User: The target is a bacterial winged helix-turn-helix transcriptional regulator: MPEGFPVELLEHVADRFRVLGDATRLSIIRVLIDEGEMNVSELVERLDSSQANISKHLRILASAGIVSRRPEGTAAFYSICDPSLVPLCSIVCDRLRAQVADNARTFAS

The starting design is a 76-residue minibinder: GLEEIRAKLQEFYEDYFDEEDYGGVPISPEELARRKALMAEAAERAVDAFQASGSTDLDELFNISDNIFWELLEAQ

Modelled complex:
Amino acid sequence: MPEGFPVELLEHVADRFRVLGDATRLSIIRVLIDEGEMNVSELVERLDSSQANISKHLRILASAGIVSRRPEGTAAFYSICDPSLVPLCSIVCDRLRAQVADNARTFAS
Amino acid sequence: GLEEIRAKLQEFYEDYFDEEDYGGVPISPEELARRKALMAEAAERAVDAFQASGSTDLDELFNISDNIFWELLEAQ
């Protein structure tokens, strides 16, 4: 690690990847990137999950600064607010897609 | 009734705190206890607000409880 990076930043970077390292949270992120702002009920329908589980993961994402929470009446709406998420997901997904394609060609030959 | 409403909120809280780490990041036993206490306070207020609203939609109950919990966390 370059000495120009503070030690406390390393822990924050690790925490960010821990937050992203959950399939339910990645599914929420994907839906919000693709479809825009949604409330908890809409996410529950889209992801076939419980309201308690979705609400928990949204709080985790909001606390990490990945989603923005907008209360409206008794509901709350969430949207992606971390500008790095779309580029990050694109890079990782493109790489994984290429690896799957390479593996399929290797096994077929 | 009121007993069913309280039971549903208790199930909601148990799902929230059944996992070892909160949000994938470990928290101290003291911070966990503090968050549990704030959630219990939010639940008490949510029951009152839900009954006052006249709603029967349990999704609304959970939304109210989550909104109050969020406010209590921010006040700390």
């Amino acid at each position: 690690m370059p000495e120009g990076f503070p030690v406390e930043l390393l822990e924050h970077v690790a925490d960010r990847f821990r937050v992203l390292g959950d399939a339910t949270r990645l599914s929420i992120i994907r839906v919000l990137i693709d479809e825009g702002e949604m409330n908890v009920s809409e996410l529950v329908e889209r992801l076939d999950s419980s309201q308690a589980n979705i609400s928990k993961h949204l709080r985790i994402l909001a606390s990490a600064g990945i989603v923005s929470r907008r209360p409206e009446g008794t509901a709350a709406f969430y949207s992606i607010c971390d500008p790095s998420l779309v580029p990050l997901c694109s890079i990782v997904c493109d790489r994984l897609r290429a690896q799957v394609a390479d593996n399929a060609r290797t096994f077929a030959s | 009734g009121l007993e069913e409403i309280r039971a549903k909120l208790q199930e909601f809280y148990e799902d929230y705190f059944d996992e070892e780490d909160y949000g994938g990041v470990p928290i101290s036993p003291e911070e966990l206890a503090r968050r549990k206490a704030l959630m219990a306070e939010a639940a008490e207020r949510a029951v009152d607000a839900f009954q006052a609203s006249g709603s029967t939609d349990l999704d609304e109950l959970f939304n109210i409880s989550d909104n109050i919990f969020w406010e209590l966390l921010e006040a700390q």

How does it sit on the target?

Reply: It docks mainly through helices 1 and 3. In helix 1, Phe12 rests on target Ala52 and Ser55, and Tyr16 on target Lys56. Helix 3 runs past target Gln51 and Thr74 and lays Trp70 against target Arg59, Ala62 and Arg69. All structures and binding effects here are computed estimates that await experimental confirmation.

User: What happens to binding when the binder carries F12Y+R35L?

Reply: Predicted binding improves greatly, and this mutant becomes the parent sequence. Tyr12 lies against target Gln51 and Ala52, its added hydroxyl hydrogen-bonding to target Ser55. In helix 2, Arg35 has no stable contact, whereas Leu35 meets target Arg59, perhaps also easing repulsion between positive charges. Binder Asp15 and Tyr22 gain contacts too. This comparison alone cannot separate the edits.

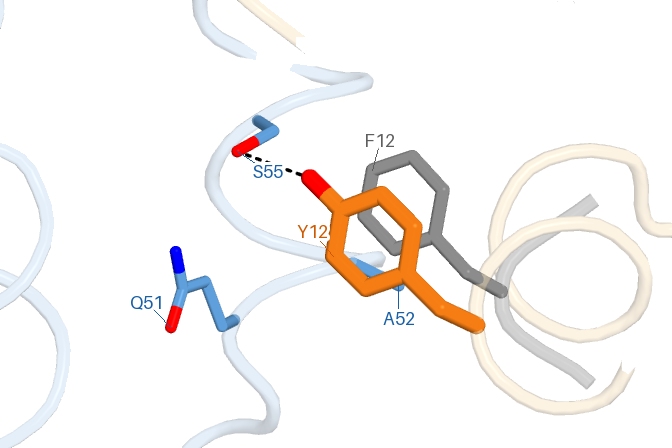
F12Y beside target Gln51, Ala52 and Ser55, with the old side chain gray, the new one orange and target residues blue. Each close-up shows one of several predicted models, with close polar atoms joined by dashes; the text goes by what most predictions agree on, which may be fewer bonds.

User: Evaluate the effect of D15E+D66T on affinity.

Reply: Computed affinity decreases. In helix 1, Glu15 preserves aspartate's contacts with target Ser50 and Ala52. In helix 3, Thr66 gives up a hydrogen bond to target Ser55 and a negative charge near the target's arginines, making it the likelier cause.

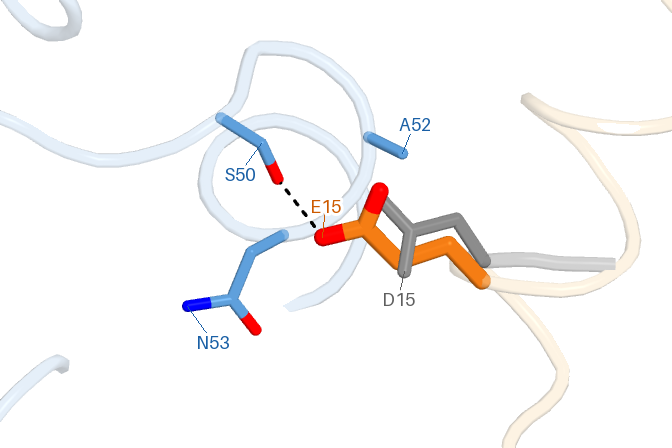
D15E beside target Ser50, Ala52 and Asn53.

User: Is the interaction likely to be reinforced by Y12M+I64H?

Reply: No, it is predicted to be severely undermined. Met12 only grazes target Gln51 and Ala52 and loses the bond to target Ser55, while His64 in helix 3 still meets target Thr74. A flexible chain may fill position 12 less well than a flat ring.

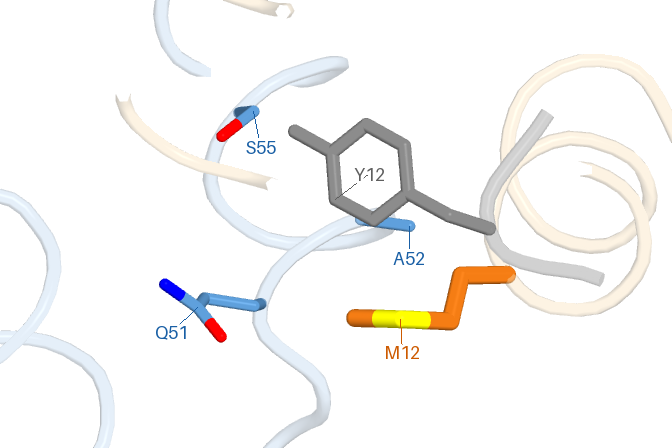
Y12M with target Gln51, Ala52 and Ser55.

User: Relative to the parent sequence, would Y16D+Y22F raise or lower binding?

Reply: Lower it sharply, by prediction. Tyr16 covers target Ala52, Ser55 and Lys56; Asp16 keeps only the last, adding a salt bridge to target Arg59. In the binder's loop, Phe22 stays on target Ile60 but trades target Lys56 for Arg59. The new charge pair apparently cannot offset the lost packing.

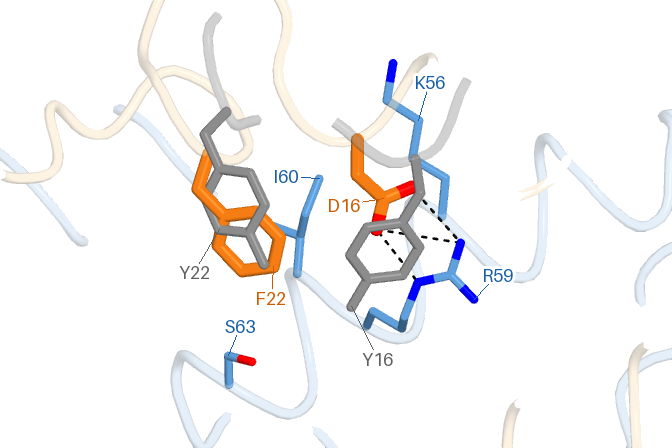
Y16D+Y22F near target Lys56, Arg59, Ile60 and Ser63, with the old binder laid onto the new pose.

User: Say what Y12G+L35V does to the interaction.

Reply: It loosens the modelled interaction greatly. Glycine removes the ring that meets target Gln51, Ala52 and Ser55, and the shorter Val35 scarcely reaches target Arg59. Both losses may matter, and glycine also tends to destabilize helices.

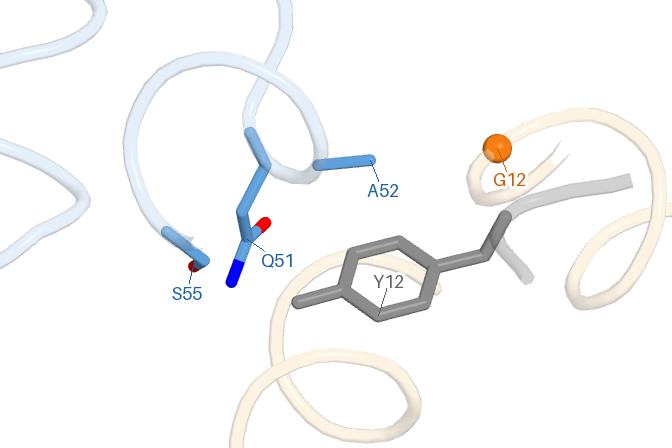
Y12G beside target Gln51, Ala52 and Ser55.

User: What happens to binding with E60Q+F69S?

Reply: Predicted binding stays about level, and the parent sequence is kept. In helix 3, Gln60 rests on target Thr74 as glutamate does, suggesting the charge is dispensable. Ser69 replaces a glancing contact with target Arg59 by a hydrogen bond, without evident net benefit.

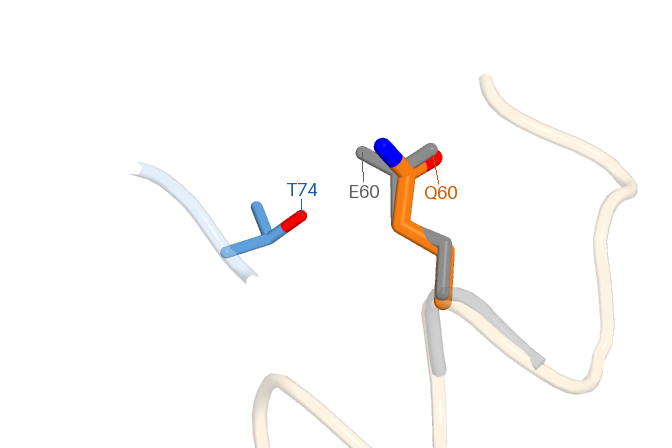
E60Q next to target Thr74.

User: Evaluate how D21V+I64M affects affinity.

Reply: Expected affinity falls steeply. Binder loop position 21 has no lasting target contact either way. Met64 loses isoleucine's hold on target Thr74, and binder Asp15 leaves target Ser50 and Ala52. An altered loop shape might contribute, but the contacts do not clearly explain so large a drop.

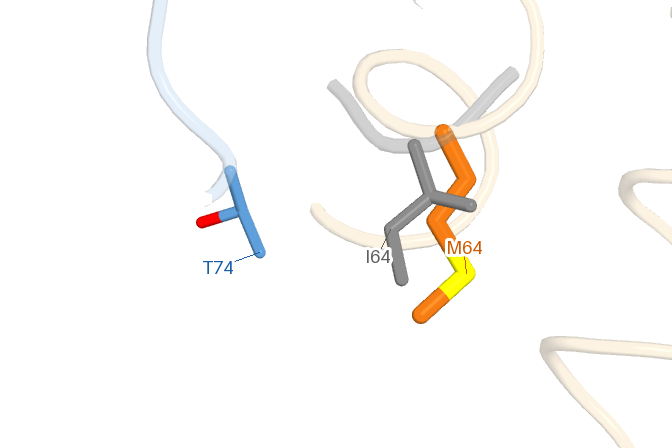
I64M next to target Thr74.

User: Is Y16V+W70M likely to reinforce the interaction?

Reply: No, the prediction is a much weaker one. Val16 keeps target Lys56 but loses target Ala52 and Ser55, and Met70 no longer reaches target Ala62. New salt bridges from binder Asp66 and Glu74 seem a poor exchange for the broad aromatic surfaces.

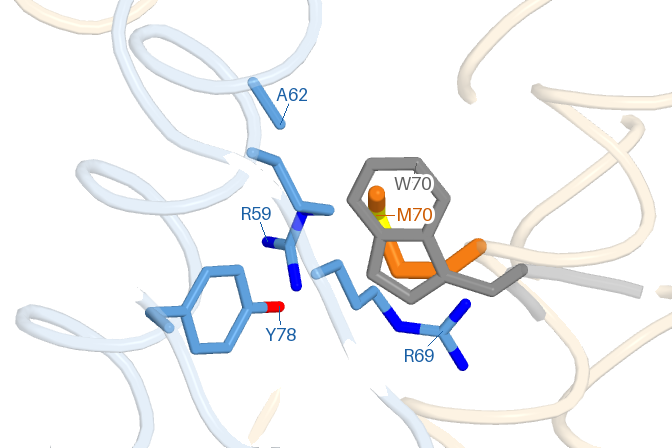
W70M among target Arg59, Ala62, Arg69 and Tyr78.

User: Would V25F+D66Y be expected to raise or lower binding?

Reply: It is expected to lower it greatly. In the binder's loop, Phe25 adds target Arg18 to valine's contacts with target Val19 and Ile60. Tyr66 leans on target Ser55 and now bonds to its backbone. These contacts leave the loss unexplained; excess bulk or the missing charge could be responsible.

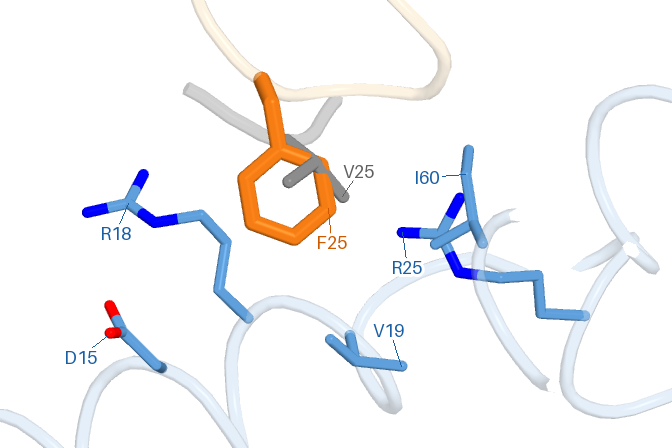
V25F among target Asp15, Arg18, Val19, Arg25 and Ile60.

User: Say what E31M+W70K does to the interaction.

Reply: It loosens the predicted interaction severely. In helix 2, Met31 loses only a faint contact with target Arg59. Lys70 hydrogen-bonds to target Ser55 and Tyr78 but leaves target Ala62. It also puts a positive charge against target Arg59 and Arg69, which plausibly prefer tryptophan's ring.

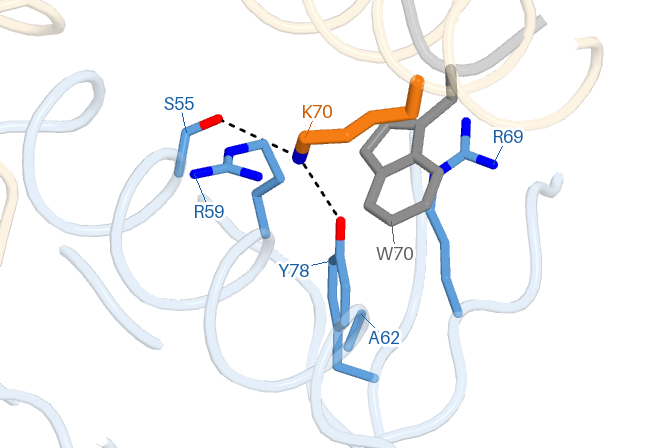
W70K among target Ser55, Arg59, Ala62, Arg69 and Tyr78.

User: What happens when the binder carries I64L+F69E?

Reply: Computed binding deteriorates. Glu69 forms a salt bridge with target Arg59, which phenylalanine only brushes, but Leu64 and binder Glu60 both lose target Thr74. Since leucine and methionine each miss that contact, shape may matter more than greasiness at position 64.

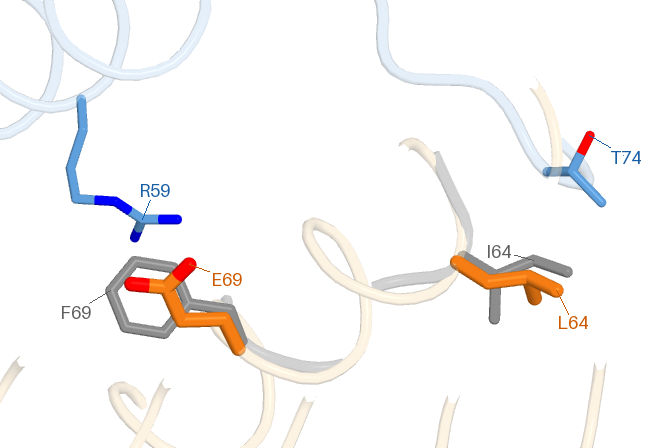
I64L+F69E with target Arg59 and Thr74.

User: Evaluate the effect of G23P+W70R on affinity.

Reply: Predicted affinity drops sharply, and the mutant cannot be placed reliably, so its contacts are unknown. In the parent sequence, the loop backbone at Gly23 hydrogen-bonds to target Arg25. Proline could distort that loop, while Arg70 would bring like charge toward target Arg59 and Arg69.

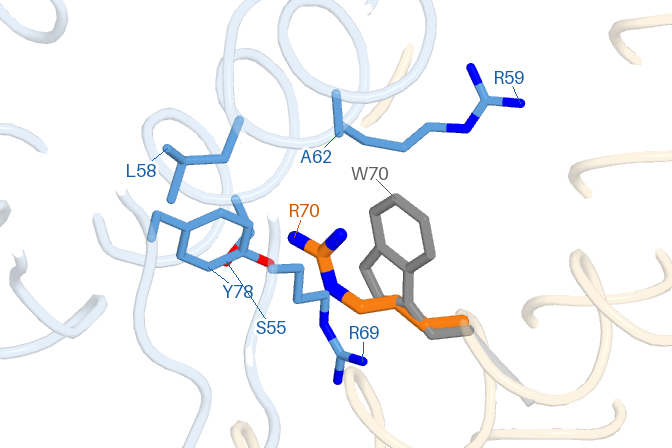
W70R laid onto the earlier design's pose, near target Ser55, Leu58, Arg59, Ala62, Arg69 and Tyr78.

User: Is the interaction likely to be reinforced by D21N+D66E?

Reply: No, it is predicted to weaken. Asn21, like aspartate, makes no stable target contact. Glu66 keeps the charge but loses the bond to target Ser55, only skimming it and target Arg69. Aspartate's shorter reach may fit better, though an indirect effect from position 21 remains possible.

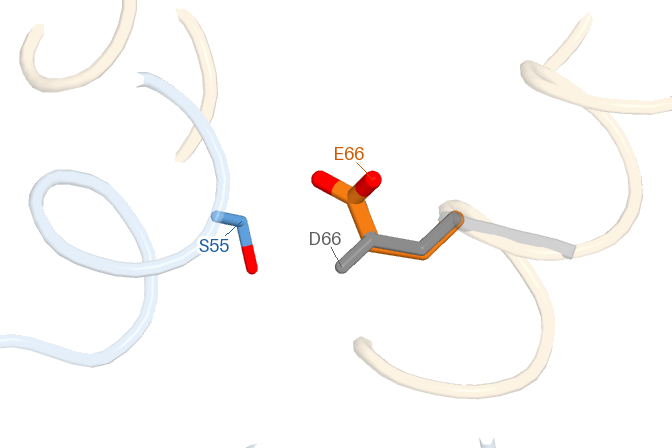
D66E next to target Ser55.

User: Relative to the parent sequence, would G1S+Y12F raise or lower binding?

Reply: Neither; modelled binding is about unchanged, and the parent sequence stays. Binder position 1 remains free of the target. Phe12 keeps target Gln51 and Ala52, while both it and binder Asp66 lose their bonds to target Ser55. The ring therefore seems to matter more than the hydroxyl, which points to Leu35 in the earlier gain.

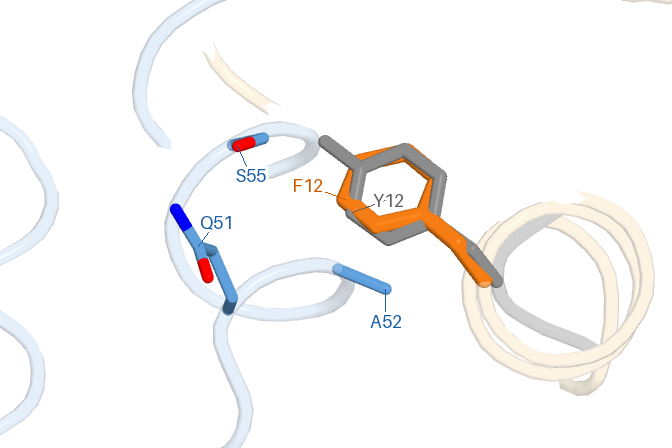
Y12F beside target Gln51, Ala52 and Ser55.

User: Say what D59H+N63Y does to the interaction.

Reply: It loosens the computed interaction. In helix 3, position 59 stays at the fringe of target Gln51. Tyr63 reaches target Val40 and the backbone of target Ser41 but gives up asparagine's bond to target Gln51. Binder Tyr16, Tyr22 and Ile64 each lose a contact, so the added bulk may shift the fit.

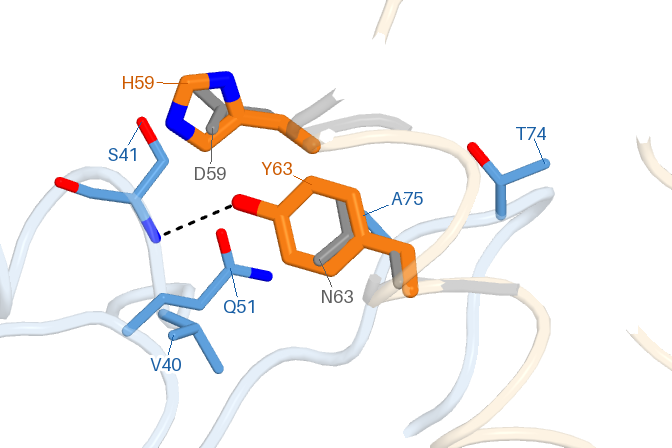
D59H+N63Y among target Val40, Ser41, Gln51, Thr74 and Ala75.

User: What happens to binding with D59W+N67M?

Reply: It is expected to deteriorate. Trp59 turns marginal contact into packing against target Ser41, Val44 and Gln51. However, Met67 in helix 3 cannot reproduce asparagine's hydrogen bonds to target Arg69 and the backbone of target Thr74, a loss that may outweigh the new surface.

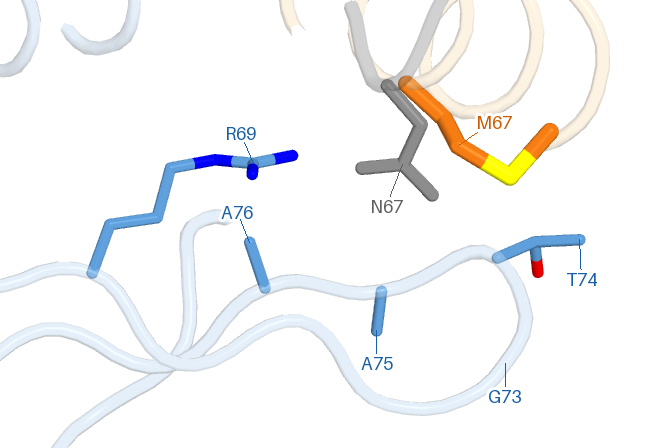
N67M among target Arg69, Gly73, Thr74, Ala75 and Ala76.

User: Evaluate how D15L+E60M affects affinity.

Reply: Predicted affinity decreases. Leu15 cannot accept aspartate's hydrogen bond from target Ser50 and hardly reaches target Ala52, while Met60 largely withdraws from target Thr74. Both sites face target hydroxyl groups and plausibly favor polar side chains.

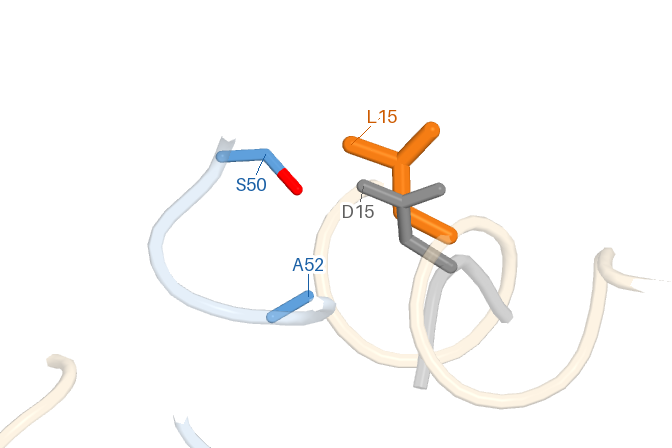
D15L beside target Ser50 and Ala52.

User: Is V25I+S65N likely to reinforce the interaction?

Reply: Yes, it is predicted to, and this mutant becomes the parent sequence. Ile25 keeps target Val19 and Ile60 and extends to target Arg18 and Arg25. Position 65 in helix 3 has no stable target contact either way, so the modestly larger loop residue is the likelier contributor. The gain comes despite binder Asp66 losing its bond to target Ser55.

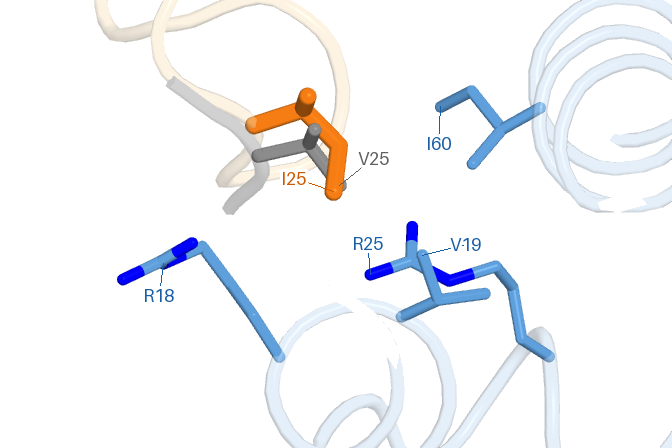
V25I among target Arg18, Val19, Arg25 and Ile60.

User: Relative to this parent sequence, would D15E+D59S raise or lower binding?

Reply: Neither; computed binding holds about steady, and the edits are not carried forward. Glu15 retains target Ser50 and Ala52, and Ser59, like aspartate, only brushes target Ser41 and Gln51. This supports Thr66 as the liability in D15E+D66T.

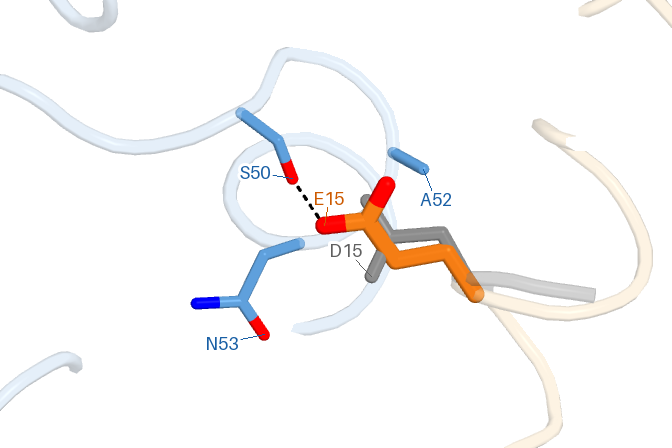
D15E with target Ser50, Ala52 and Asn53.

User: Which design comes out best overall?

Reply: The one carrying F12Y+R35L+V25I+S65N, predicted to bind far better than the start and with a confidently modelled interface: GLEEIRAKLQEYYEDYFDEEDYGGIPISPEELARLKALMAEAAERAVDAFQASGSTDLDELFNINDNIFWELLEAQ

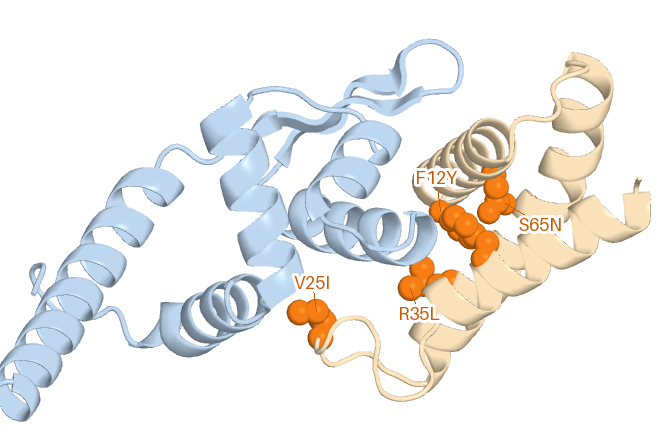
The final complex, with the target pale blue, the binder pale orange and side chains that differ from the start as orange spheres.

User: What does this target want from a binder?

Reply: The predictions favor aromatic anchors: tyrosine or phenylalanine at binder position 12 against target Gln51 and Ala52, Tyr16 across target Ala52, Ser55 and Lys56, and Trp70 against target Arg59, Ala62 and Arg69. They also favor medium aliphatic side chains, with Ile25 on target Val19 and Ile60, and leucine at binder position 35. In the binder's loop, Tyr22 covers target Lys56 and Ile60, and Gly23 bonds to target Arg25.

Around these, they favor an acidic residue at binder position 15 for target Ser50, Asn63 for target Gln51, Asn67 for target Arg69 and Thr74, and Ile64 against that same threonine. Binder position 60 seems best kept polar, and every mutant replacing binder Asp66 fares worse, although its bond to target Ser55 appears dispensable.

Because the edits come in pairs, these assignments are inferences. The predictions argue against removing the aromatic rings, placing positive charge at binder position 70, or trading existing packing for a new salt bridge.